The target, glycine cleavage system H protein from Pancrustacea: MAFKYSDKHEWVKLEGNVGTIGITHYAQDALGDVVFAQLPDVGTVIGSQDECGALESVKAASELFSPVSGKVVEKNSAVEESPGLINQSCYDKGWLFKLELADASELEKLMDEKTYEDFCKTDAH

The starting design, a 63-residue minibinder: SEEIREQYQELIDDLMEQMRLEMVALMKKYKGLSLREQRAIAEVAAAPLREAIARLKELKAAQ

Folding the sequences together gives this model.
Amino acid sequence: MAFKYSDKHEWVKLEGNVGTIGITHYAQDALGDVVFAQLPDVGTVIGSQDECGALESVKAASELFSPVSGKVVEKNSAVEESPGLINQSCYDKGWLFKLELADASELEKLMDEKTYEDFCKTDAH
Amino acid sequence: SEEIREQYQELIDDLMEQMRLEMVALMKKYKGLSLREQRAIAEVAAAPLREAIARLKELKAAQ
Repeated sequence: MAFKYSDKHEWVKLEGNVGTIGITHYAQDALGDVVFAQLPDVGTVIGSQDECGALESVKAASELFSPVSGKVVEKNSAVEESPGLINQSCYDKGWLFKLELADASELEKLMDEKTYEDFCKTDAH
Repeated sequence: SEEIREQYQELIDDLMEQMRLEMVALMKKYKGLSLREQRAIAEVAAAPLREAIARLKELKAAQ
């Protein structure tokens, strides 16, 4: 499945009714070396665009939001143990958490790759 | 020299690990507080480590 993107620089990959959430290359590059990830616990119910955690880097903290609504079914313990995975592999090994989606139609409001790339050009100005 | 830059990187890595462990301990200690409150505490605790890391990165870059 193709990734979908939010204006908070988060990506969603859907596999069945489960969405995997992470941050984009643009976001991890801006954040710098990540030293701590506060990920939502399994069982947490999150609404679209709710704050659900945080990433701490050597430069700053960044709020973690969810681009879609759902219930957390998995969090990436490898990222909690080794947060630098986010910098090294933000689209693969550095995923953050997985949701069982409450409303798959919310994906229609997210950006595709081309739209997201254009969004980043205006945001980088 | 490259040896000195590696020594600075080792110190940076040690401080990053210290920061991670401190954040883990703080989040466990203050688990009952809101996310906003936890972030505020984390910011206070993180500031001196961020400053030390930034200084070491500058020293490394000057090598």

The site spans strands and loops of the target, where hydrophobic V35, F36, A54 and V58 lie among acidic D33, E51, E56 and E63. The binder's first helix mainly covers target V35 and F36, while its second runs from target E51 and E63 to the loop around V58. All structures and binding effects here come from computation rather than measurement.

## Trial 1: R39E + R50H

R39E + R50H is predicted to bind far more weakly than the start, and cannot be placed reliably. In helix 2, R39 formed salt bridges with target E51 and E63, and R50 with target E56. Both replacements remove positive charge facing an acidic surface, and the glutamate probably adds repulsion.

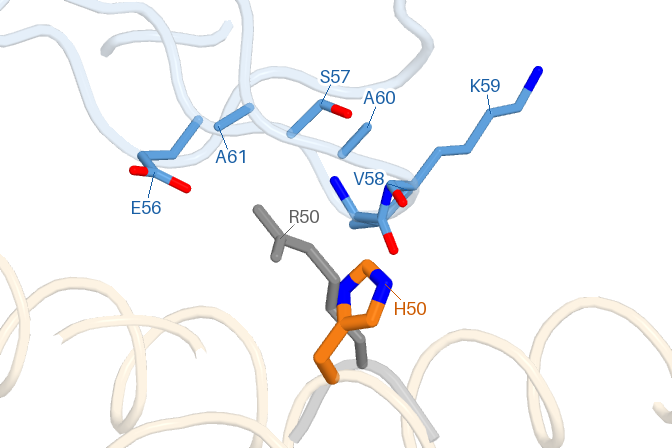
R50H laid onto the earlier pose, with the old side chain gray, the new one orange and target E56 through A61 blue. Each close-up shows one of several predicted models, with close polar atoms joined by dashes; only those that persist from model to model count as bonds in the text.

## Trial 2: L35N + R50V

L35N + R50V underperforms badly in silico, leaving no trustworthy pose. Binder L35 rested against target E51 and C52, and asparagine is less suited to such packing. Valine cannot reproduce R50's salt bridge or its hydrogen bonds to the backbone of target S57 and A60. Either loss could contribute.

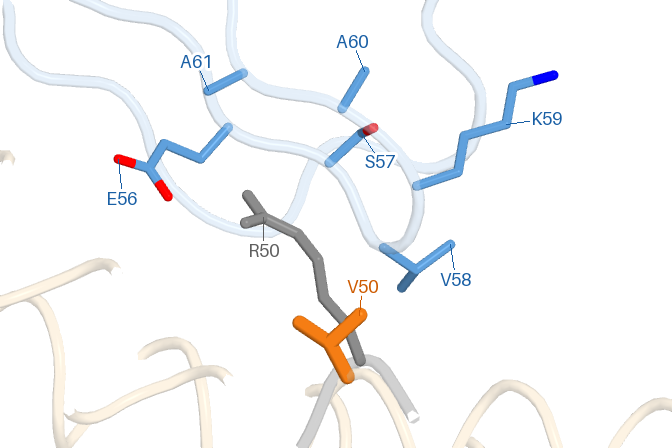
R50V beside target E56 through A61.

## Trial 3: L49F

L49F is predicted to bind more tightly and becomes the running best. Neither side chain at this helix 2 position keeps in contact with the target, so the contacts do not explain the gain.

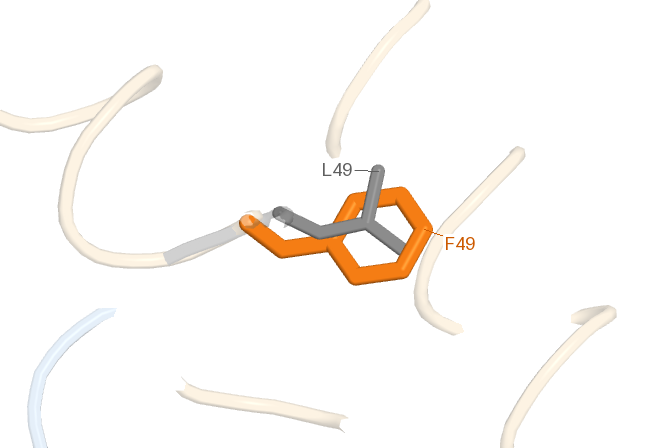
L49F, with no target residue near enough to draw.

## Trial 4: I53E

With I53E, predicted binding is far weaker than for the running best, and the pose is uncertain. Binder I53, on helix 2, lay against target V58. Glutamate likely spoils that hydrophobic contact while bringing negative charge near target D33.

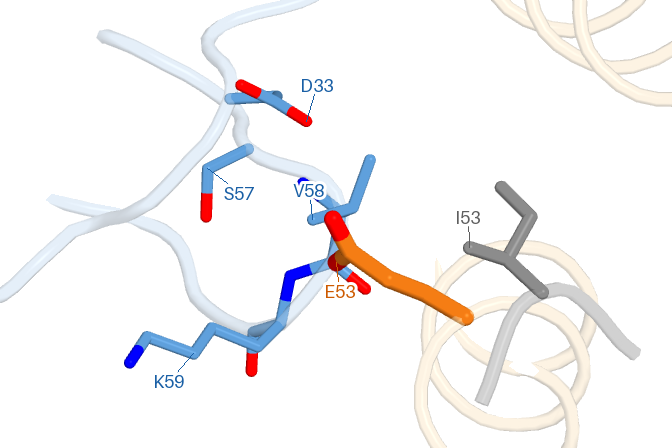
I53E laid onto the earlier pose, near target D33 and V58.

## Trial 5: R20I + R39K

R20I + R39K underperforms by a wide margin in silico and finds no convincing pose. In the running best, binder R20 leans on target V35 and P83, while R39 meets target A54 and E63, here without salt bridges. Lysine keeps the charge, so the cost may lie in its shape, in isoleucine's shorter reach, or in both.

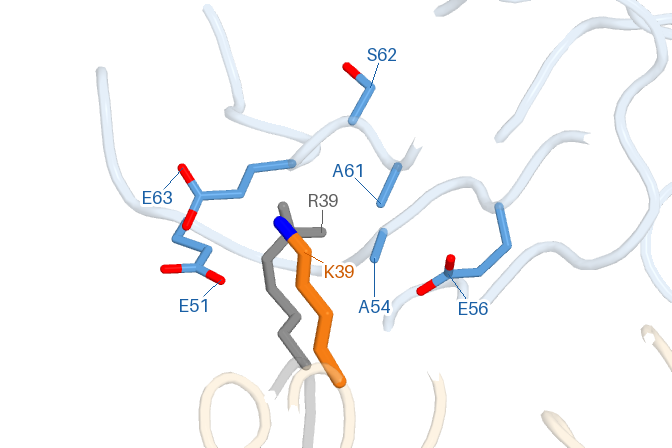
R39K laid onto the earlier pose, near target E51, A54 and E63.

## Trial 6: M23V + R39I

M23V + R39I is predicted to bind much more weakly. Binder V23 retains target F36 and adds E56, whereas I39 keeps target A54 but loses E63. Binder R36 picks up salt bridges to target E51 and E63, but the hydrogen bond between binder Q38 and target Q38 disappears. The shorter, branched side chains may fit less well, though their effects cannot be separated.

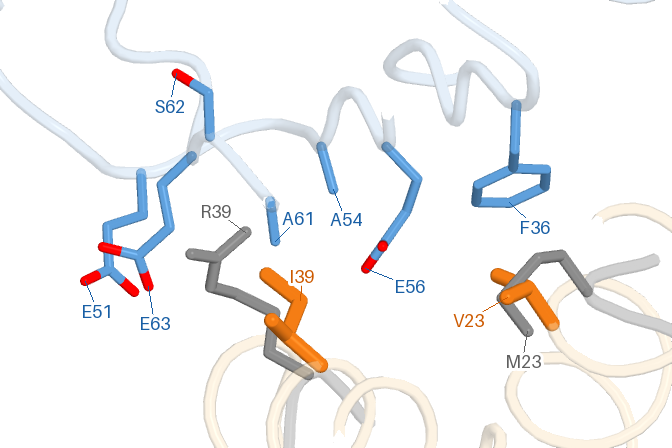
M23V + R39I with target residues including F36, A54, E56 and E63.

## Trial 7: R39N

R39N alone greatly underperforms the running best in silico. Where arginine lay along target A54 and E63, asparagine only grazes target Q38, E51 and A54. It seems too short and polar to cover this patch.

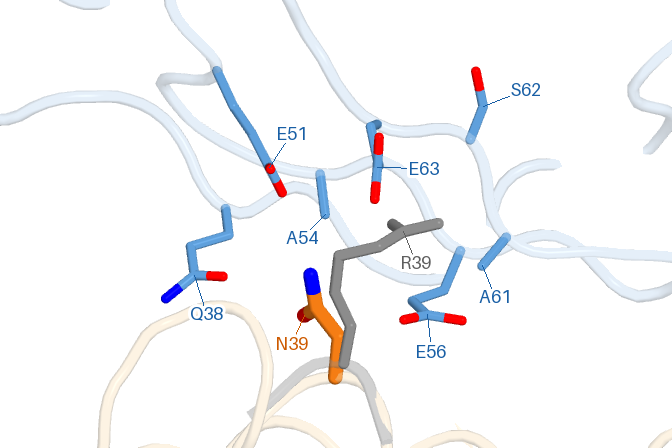
R39N near target Q38, E51, A54 and E63.

## Trial 8: R50Q

Predicted binding is far weaker with R50Q. Glutamine keeps the hydrogen bond to the backbone of target S57 and still contacts V58 and K59, but loses the E56 salt bridge and the hold on A60. Arginine's charge and reach both appear to matter.

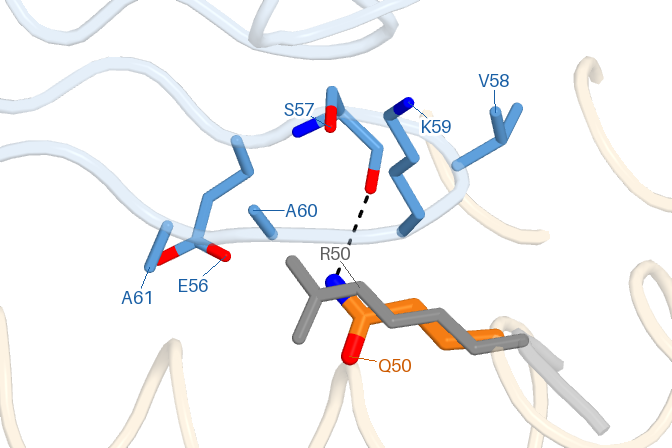
R50Q beside target E56 through A61.

## Trial 9: M16G

M16G underperforms heavily in silico. On helix 1, methionine filled the space among target D33, V35 and V58, which glycine leaves almost empty. The salt bridge from binder K57 to target D33 also goes, and glycine may loosen the helix.

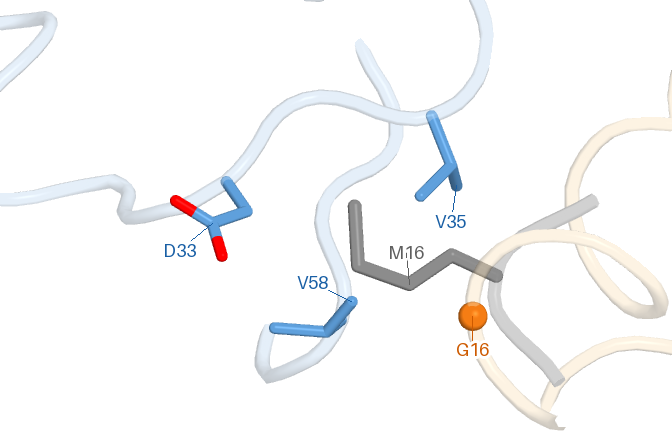
M16G with target D33, V35 and V58.

## Trial 10: R39H + R50L

R39H + R50L is predicted to bind far more weakly, with no dependable placement on the target. Histidine may fall short of target A54 and E63, and leucine can make none of binder R50's polar contacts.

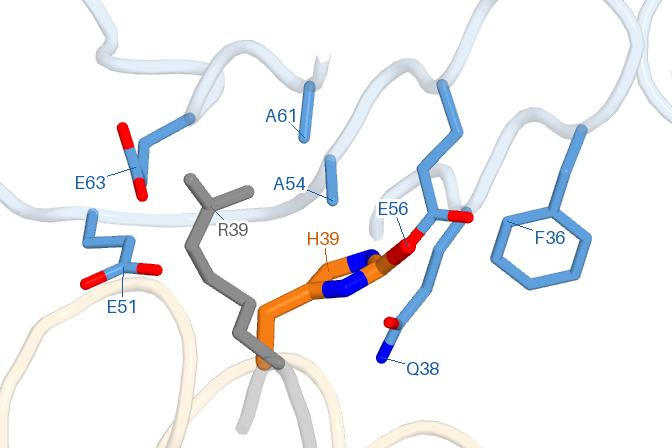
R39H near target E51, A54 and E63.

## Trial 11: M27Y

M27Y outperforms the running best in silico and is carried forward with L49F. This helix 1 methionine touched only target F36. Tyrosine keeps that contact, extends to target Q38 and E56, and hydrogen-bonds to E56, which binder M23 now also meets. A ring tipped with a hydroxyl plausibly suits this border between aromatic and acidic surface.

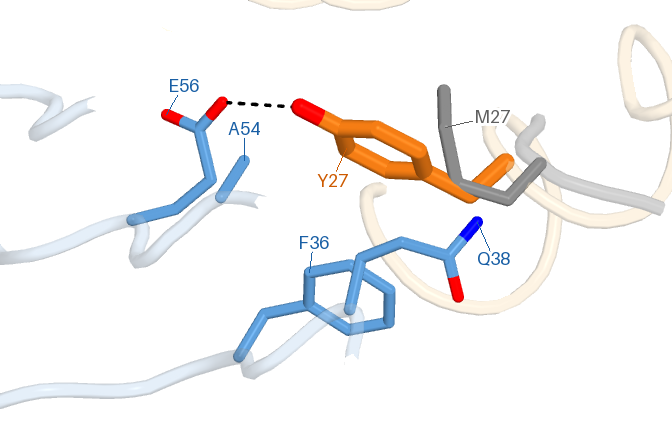
M27Y with target F36, Q38, A54 and E56.

## Trial 12: V24W

V24W is predicted to bind much more weakly than the new running best. Valine, on helix 1, sat against target F36. Tryptophan instead contacts target A54, E56 and A61 through E63 in a different pose, suggesting that it is too bulky for the original arrangement.

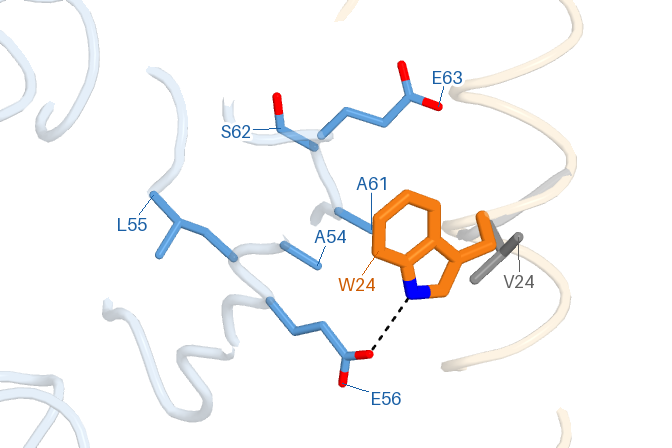
V24W near target A54, E56 and E63, with the old binder laid onto the new pose.

## Trial 13: R36K

R36K leaves predicted binding essentially unchanged and is not kept. This helix 2 arginine only brushed target E51, and lysine makes no lasting contact, so little seems to be at stake.

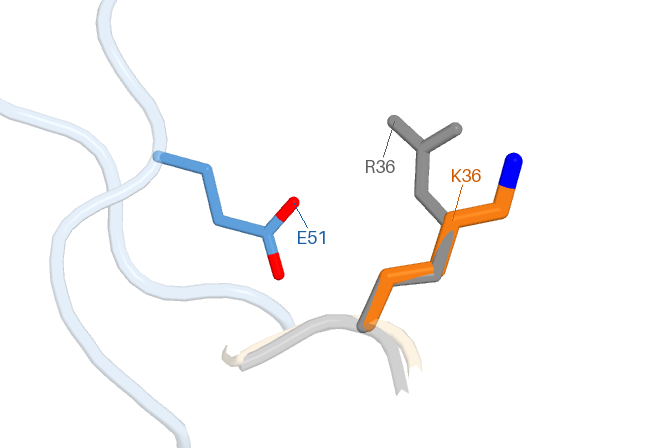
R36K with target E51.

## Trial 14: R50A

R50A underperforms severely in silico. Alanine gives up the salt bridge to target E56 and the backbone hydrogen bonds to S57 and A60, and scarcely reaches V58. Like R50Q, it points to arginine as an anchor on this loop.

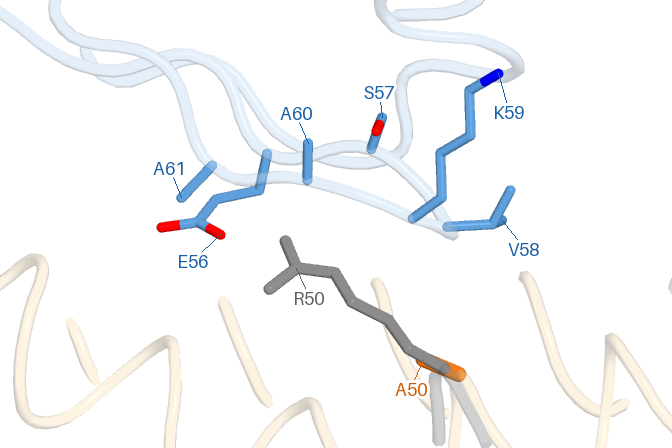
R50A beside target E56 through A61.

## Trial 15: M16K

M16K is predicted to bind about as tightly as the running best, which stays in place. Lysine loses target V35 but still lies against D33 and V58, adding a salt bridge to D33. Unlike glycine, it has a long chain and a charge that apparently make up for the methionine.

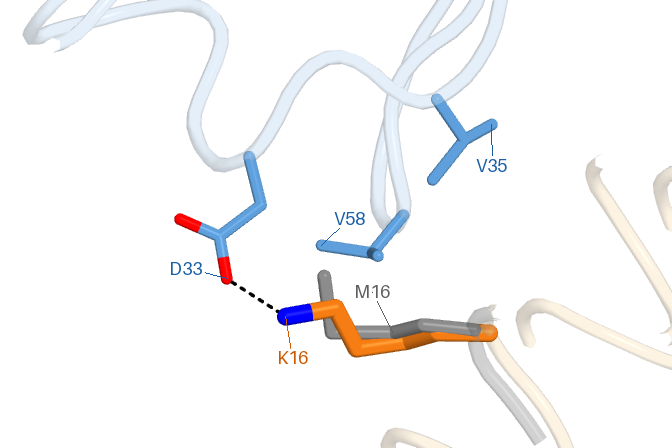
M16K with target D33, V35 and V58.

## Trial 16: R39N

R39N, now alongside Y27, is again predicted to bind far more weakly. In this background, arginine contacts target A54 and forms salt bridges with E51 and E63; asparagine manages only a hydrogen bond to E51. Binder Y27 also loses its packing against target E56, and binder Q38 its hydrogen bond to target Q38.

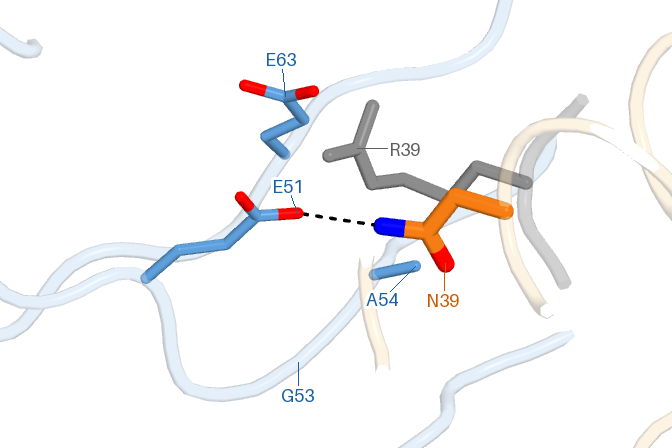
R39N with target E51, G53, A54 and E63.

## Trial 17: L11Q + R39M

L11Q + R39M outperforms in silico, and both replacements join the running best. Binder position 11, on helix 1, has no persistent target contact before or after. Methionine gives up arginine's salt bridges yet still covers target A54 and E63, suggesting that long, flexible packing matters more here than charge. Neither replacement is tried alone, so the credit cannot be assigned.

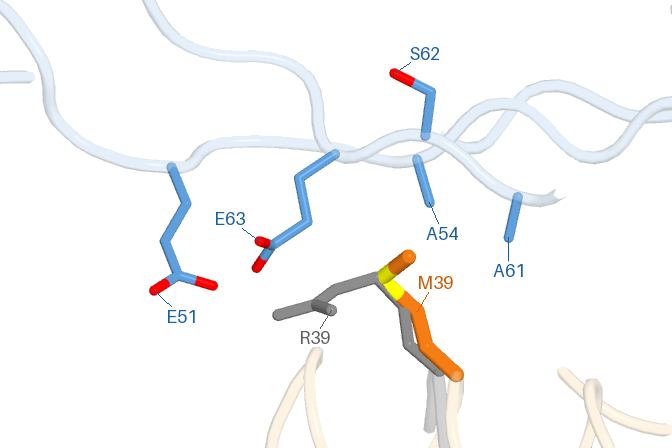
R39M near target E51, A54 and E63.

## Trial 18: V24R + A42M

For V24R + A42M, predicted binding is much weaker. Binder R24 keeps target F36 and hydrogen-bonds to the backbone of E80. On helix 2, M42 presses against target F36 and E56, where alanine only skimmed E56. However, binder M23 and Y27 lose their contacts with target E56, and binder E43 comes unfavorably close to that acid. The added bulk may displace better interactions.

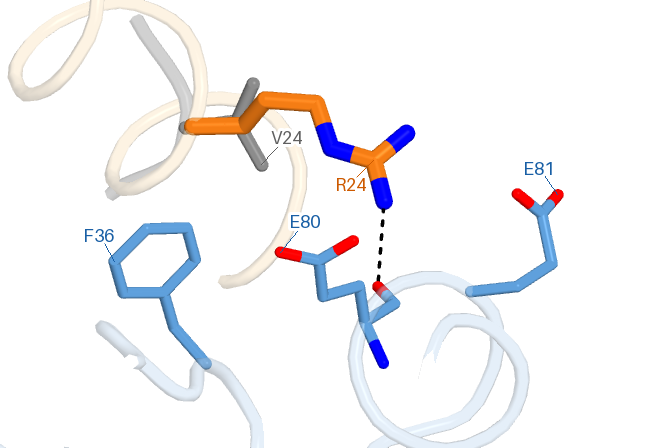
V24R with target F36, E80 and E81.

## The overall best

The best design carries L11Q + M27Y + R39M + L49F and far outperforms the start in silico: SEEIREQYQEQIDDLMEQMRLEMVALYKKYKGLSLREQMAIAEVAAAPFREAIARLKELKAAQ

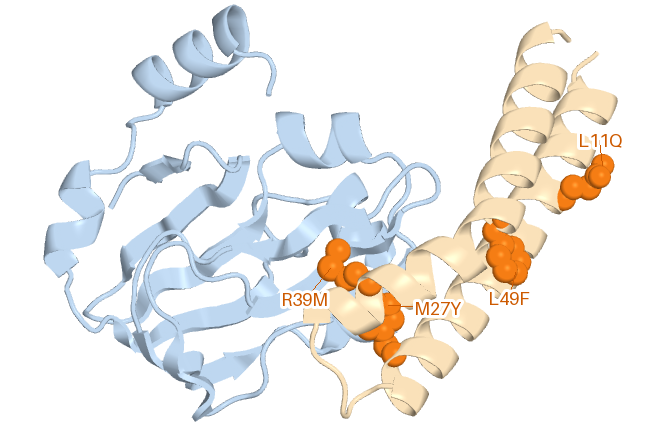
The final complex, with the target pale blue, the binder pale orange and side chains that differ from the start as orange spheres.

Against this target, the predictions favor arginine at binder position 50, pairing with target E56 and holding the backbone of S57 and A60. They favor tyrosine at binder position 27 to span target F36 and E56, a compact hydrophobic residue at 24 against target F36, and a hydrophobic one at 53 against target V58. Binder positions 16 and 39 appear to need long, flexible side chains: methionine or lysine at 16, methionine or arginine at 39. Phenylalanine at 49 is also favored, for reasons the contacts do not reveal.

The predictions argue against shortening binder residues 16, 39 or 50, putting an acid at 53, or crowding the area around target F36 from binder positions 24 and 42.